The target was a DUF59 domain-containing protein.

Target sequence: MLTCNYPPEALKNKIFEEISNIRDPESGQTLREKKLIDYIHINDENVAVVFGPPNKFSLKSTCVYIGKKIKQIIIKVCPGKKIKVTIRHHKYEDEINNIISKS

Starting nanobody (VHH), numbered sequentially along the chain: QVQLVESGGGLVQAGGSLRLSCAASGSLSDVLLMGWYRQAPGKQRELVAAILIGGSIVYADSVKGRFTLSRDNAKNTVYLQMNSLKPEDTAVYYCNVDDSSEYWGQGTQVTVSS

The predicted pose of the binder on its target:
Amino acid sequence: MLTCNYPPEALKNKIFEEISNIRDPESGQTLREKKLIDYIHINDENVAVVFGPPNKFSLKSTCVYIGKKIKQIIIKVCPGKKIKVTIRHHKYEDEINNIISKS
Amino acid sequence: QVQLVESGGGLVQAGGSLRLSCAASGSLSDVLLMGWYRQAPGKQRELVAAILIGGSIVYADSVKGRFTLSRDNAKNTVYLQMNSLKPEDTAVYYCNVDDSSEYWGQGTQVTVSS
């Protein structure tokens, strides 16, 4: 069984650094450059990340890509946590969030 | 365990055309993005064209209208049709999935002379 050995604050920092390097495929800019990570919350069982769209006209598919990429990264960094990744501030956030939550 | 093989590069005169192929082996069911990148000497690798989960295709501004990305699901292959080539398009072209450092191959050289 894979375990996560990071203390909570170190885990938060590791996740932030990794997901901040994700690139918006429409612009080529990173989530760090556009300051799109709203917050990261971690407890013993869960990791939750909230992010925003690269801009108000970003494609739903771009936002889904970013959200699922965040999930992939968290699984690799700290397997075994329950993961919830949520976009806010998008016109279609409910649809996007439903797609991100699957698989 | 996706393996990617690029082909189709070569030497062509400005204004000419090339078609690059990226054949994938292994499962693509979990792939979020698949596409082409290029790197010229001394420059950073940049996205050229990609197909995203859900089917949307994005292009770098410098190639819009000249390059076309397509996919043949039966052959598990992604193609980049490059028309109206310019010397600035000279680079090694790489196929990649999910913008992942673990999937970069040898690439295929495209050289545009004039």

All structures and binding outcomes were computed from models of the complex, and none was measured.

The L32N mutation was predicted to reduce affinity sharply. In the starting design, Leu32 of CDR1 packed against the helical target residues Tyr65, Lys68, Lys69 and Gln72. With asparagine, no reliable binding pose emerged, suggesting that a polar amide could not replace leucine against the tyrosine ring and lysine stems.

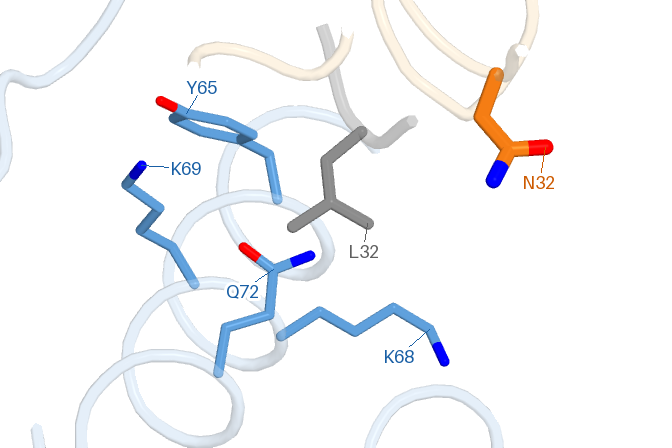
L32N, overlaid on the earlier pose, with the old side chain gray, the new one orange and target Tyr65, Lys68, Lys69 and Gln72 blue. Only one of the repeated predictions is pictured each time, with dashes for its possible hydrogen bonds; only those that persist from model to model count as bonds in the text.

In the modelled complex, S100G bound more favorably than the starting design and became the running best. Ser100 of CDR3 had made no consistent contact, whereas the Gly100 backbone hydrogen-bonded to target Lys76. Binder Ser101 also gained a hydrogen bond to that lysine, while binder Ile53 packed against target Tyr65 and Asp98 hydrogen-bonded to it. Glycine's flexibility may have let the loop settle closer.

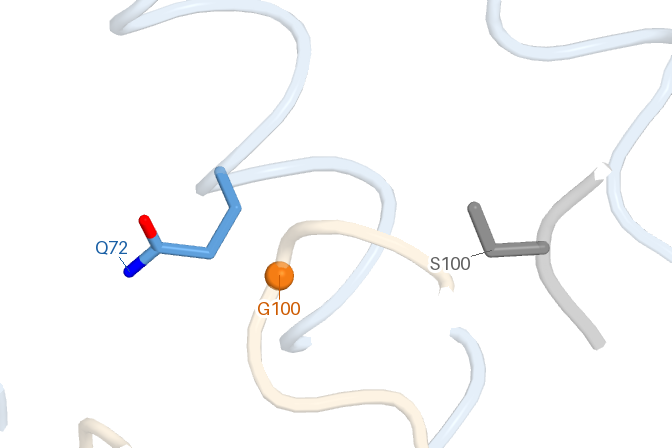
S100G beside target Gln72, with the old binder overlaid on the new pose.

The predicted effect of L32I+L33F was much weaker binding. In CDR1, Leu32 had rested on target Tyr65, Lys68 and Lys69, and Leu33 on target Pro25 and Tyr65. The mutant could not be placed confidently despite remaining hydrophobic. Shape therefore seemed to matter, although the effects of isoleucine's branching and phenylalanine's bulk were not separated.

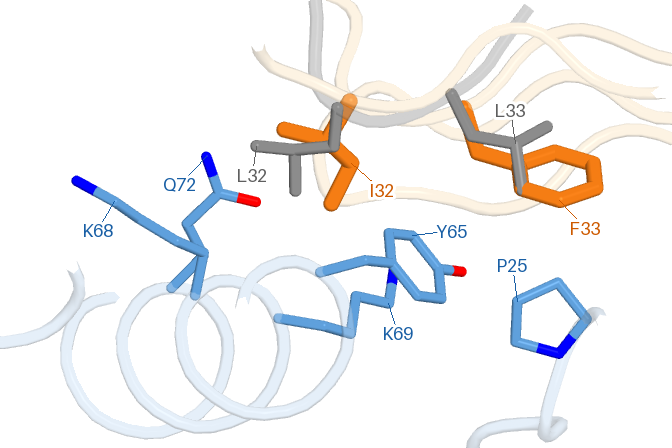
L32I+L33F near target Pro25, Tyr65, Lys68, Lys69 and Gln72.

After L52D+S56D, computed affinity was far lower. In CDR2, Leu52 had packed against target Pro25, Ser61 and Thr62, and Ser56 had hydrogen-bonded to target Ser61. No dependable pose remained. Burying carboxylates against this uncharged patch was probably costly, but either mutation could have been responsible.

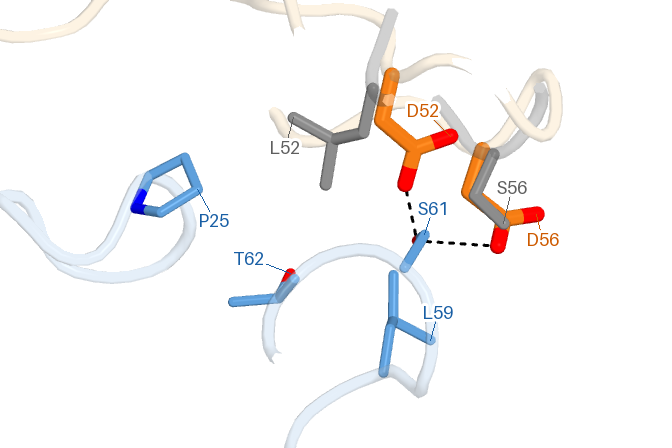
L52D+S56D near target Pro25, Leu59, Ser61 and Thr62.

The G100L+S101T mutant was expected to bind less tightly than the running best. Both CDR3 hydrogen bonds to target Lys76 disappeared, as did the salt bridge from binder Glu102 to target Lys69 and the packing of binder Leu33 on target Pro25. New contacts from binder Leu100 and Leu32 to target Gln72 apparently did not compensate.

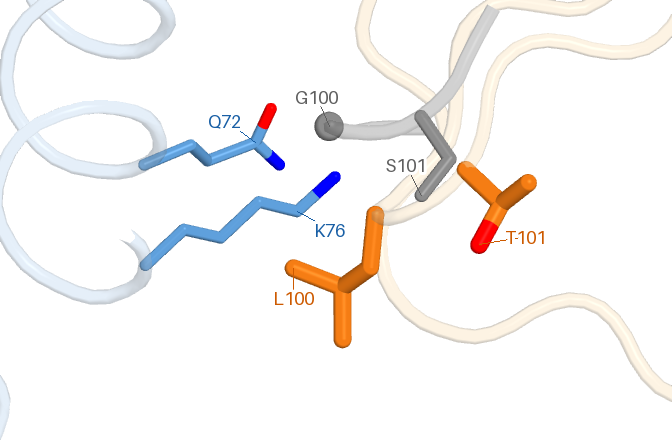
G100L+S101T beside target Gln72 and Lys76.

S56L was a strongly affinity-reducing change in the predictions. It removed the CDR2 hydroxyl that had hydrogen-bonded to target Ser61, and the complex lacked a credible pose. The larger leucine may have found too little room beside the target helix.

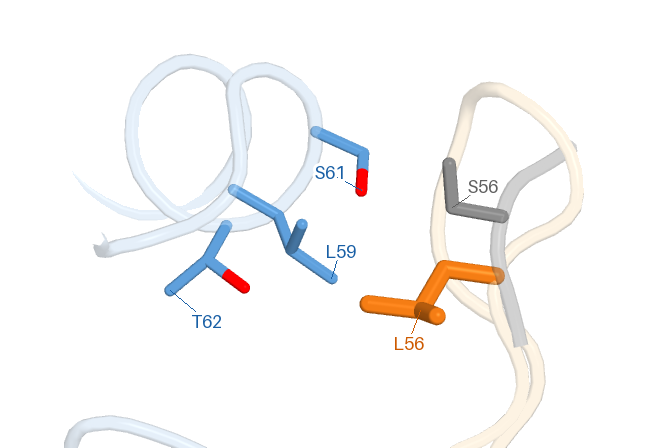
S56L near target Leu59, Ser61 and Thr62.

In the models, S101T alone bound about as favorably as the running best and was not retained. The hydrogen bond from binder Ser101 to target Lys76 gave way to a marginal contact, so that bond appeared dispensable. The result also pointed to G100L as the cause of the earlier pair's decline.

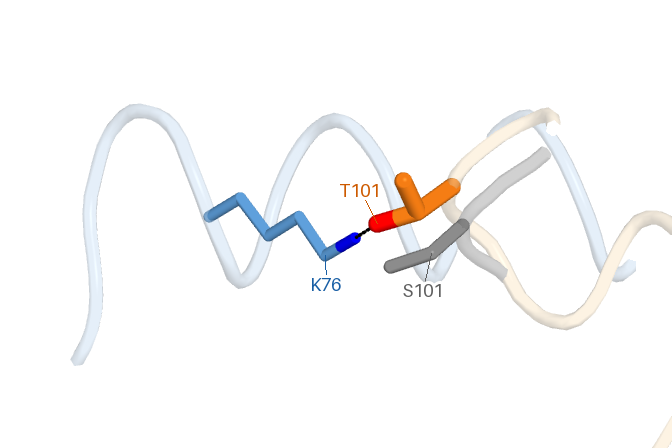
S101T beside target Lys76.

The predicted effect of V31I+I53V was stronger binding, and this mutant became the running best. CDR1 position 31 made no consistent contact with either side chain. In CDR2, Val53 kept isoleucine's packing on target Tyr65 and Lys68 and added Val64, although binder Leu33 lost target Pro25. The smaller valine may have fitted the helix more closely, but an indirect contribution from Ile31 could not be excluded.

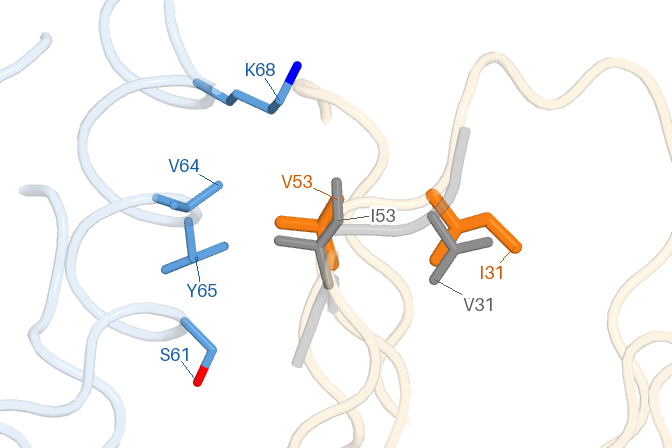
V31I+I53V with target Ser61, Val64, Tyr65 and Lys68.

After G100L alone, predicted affinity was much lower. Binder Gly100 had by then only grazed target Lys69, Gln72 and Lys76. Leucine kept just a faint contact with Gln72, and the salt bridge from binder Glu102 to target Lys69 was lost. Glycine's value thus seemed to lie in the CDR3 conformation it allowed.

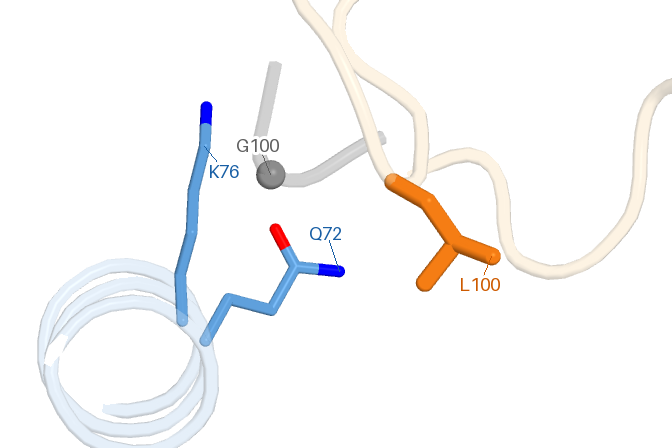
G100L beside target Gln72 and Lys76.

Taken alone, L33K was expected to bind more tightly than the running best, which it replaced. Like leucine, the CDR1 lysine packed against target Tyr65, as its long hydrocarbon stem permits. Binder Asp98 gained packing on the same tyrosine, while binder Glu102 lost its salt bridge to target Lys69. These offsetting changes did not fully explain the gain.

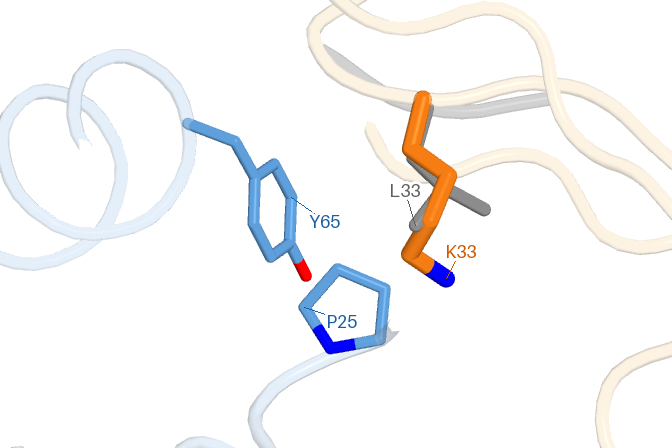
L33K near target Pro25 and Tyr65.

V53I+D98E was predicted to reduce affinity substantially. Restoring isoleucine in CDR2 gave up the contact with target Val64. In CDR3, Glu98 preserved aspartate's interactions with target Tyr65 and its salt bridge to target Lys69, but no longer packed against that lysine. Binder Val58 also lost contact with target Glu26. The longer side chains may have disturbed a close fit, though neither was tested alone.

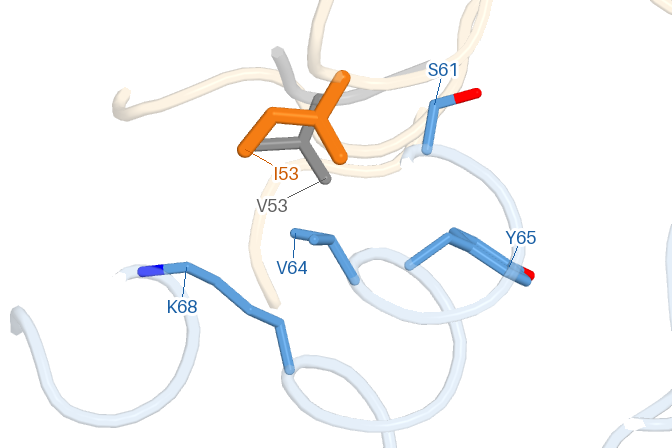
The V53I mutation with target Ser61, Val64, Tyr65 and Lys68.

The modelled S101T+E102D mutant bound more favorably than the running best and was carried forward. In CDR3, Thr101 kept serine's hydrogen bond to target Lys76, and Asp102 formed a salt bridge with target Lys69, which glutamate had only brushed. The shorter acid may have positioned its charge better. S101T had been neutral in an earlier background, which suggested, without proving, that E102D supplied the gain.

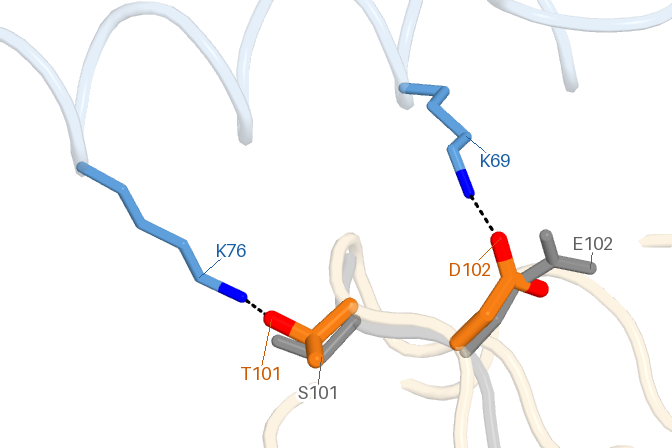
S101T+E102D beside target Lys69 and Lys76.

The computed effect of L32D+S56Y was far weaker binding, with no trustworthy pose. The pair replaced the CDR1 leucine lying on target Tyr65, Lys68 and Lys69 and the CDR2 serine bonded to target Ser61. Polarity at position 32 and bulk at 56 had each been unfavorable alone, so both could have contributed.

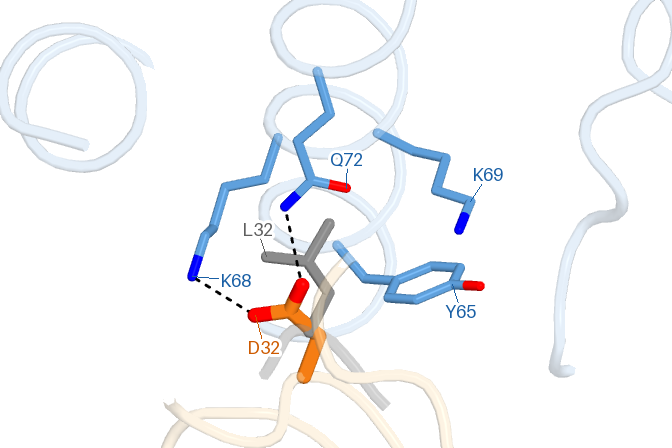
The L32D mutation near target Tyr65, Lys68, Lys69 and Gln72.

After S56G, predicted affinity was about the same, and the running best kept its serine. Glycine lost the hydrogen bond to target Ser61 and made only slight contact with it. Given the outcome with leucine, small size seemed more important than the hydroxyl at this CDR2 position.

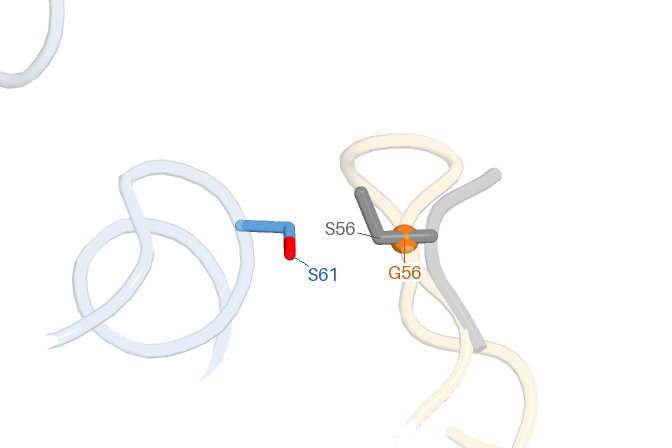
S56G beside target Ser61.

On its own, D98A was expected to bind far less tightly than the running best. Asp98 of CDR3 had packed against target Tyr65 and Lys69, hydrogen-bonding to the first and forming a salt bridge with the second. Alanine could form neither side-chain bond and yielded no convincing pose, suggesting that the carboxylate anchored the loop.

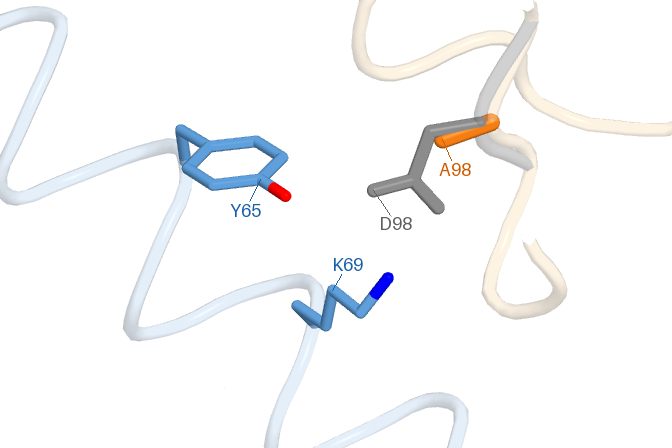
D98A, overlaid on the earlier pose, with target Tyr65 and Lys69.

V58S was an affinity-reducing change in the models. Val58 of CDR2 had packed against Glu26 in a target loop, which serine scarcely reached, and binder Leu52 lost its contact with target Thr62. Valine's nonpolar bulk probably supported this edge of the interface.

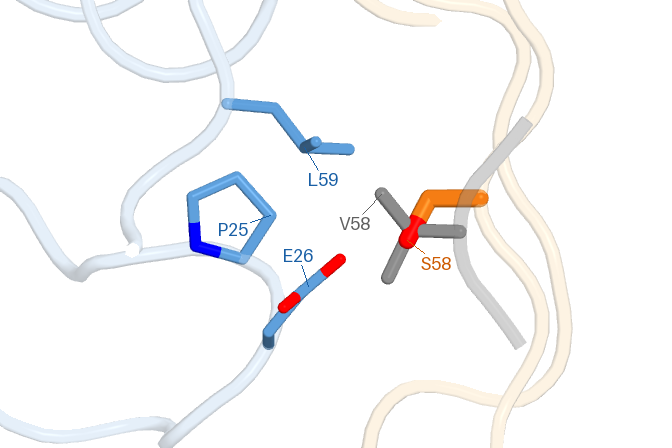
V58S near target Pro25, Glu26 and Leu59.

The best design overall carried V31I+L33K+I53V+S100G+S101T+E102D. It had a confidently modelled interface and was predicted to bind far better than the starting nanobody.

Final sequence: QVQLVESGGGLVQAGGSLRLSCAASGSLSDILKMGWYRQAPGKQRELVAAILVGGSIVYADSVKGRFTLSRDNAKNTVYLQMNSLKPEDTAVYYCNVDDGTDYWGQGTQVTVSS

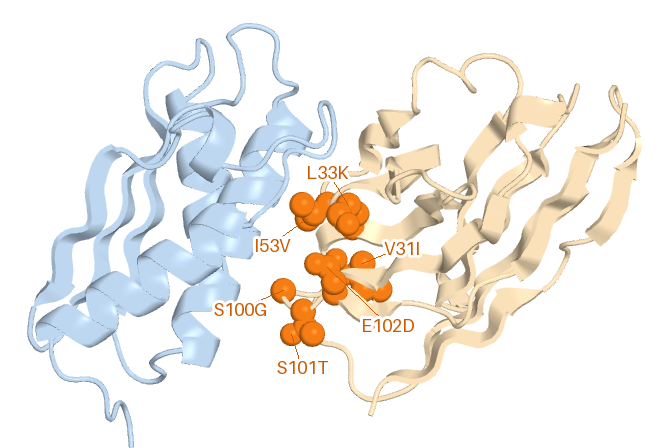
The final complex, with the target pale blue, the binder pale orange and the side chains that differ from the start as orange spheres.

The predictions favored a binder that surrounded target Tyr65 and its helical neighbors with leucine at position 32, lysine at 33, valine at 53 and aspartate at 98. Nonpolar binder residues Leu47, Leu52 and Val58 extended the interface over the target's Pro25 and Glu26 loop. Aspartates at binder positions 98 and 102 complemented target Lys69, while serine or threonine at 101 could reach target Lys76. The models also preferred glycine at binder position 100 and serine or glycine at 56. They disfavored bulk at those two positions, polar replacements for binder Leu32 or Val58, and removal of the carboxylate at 98.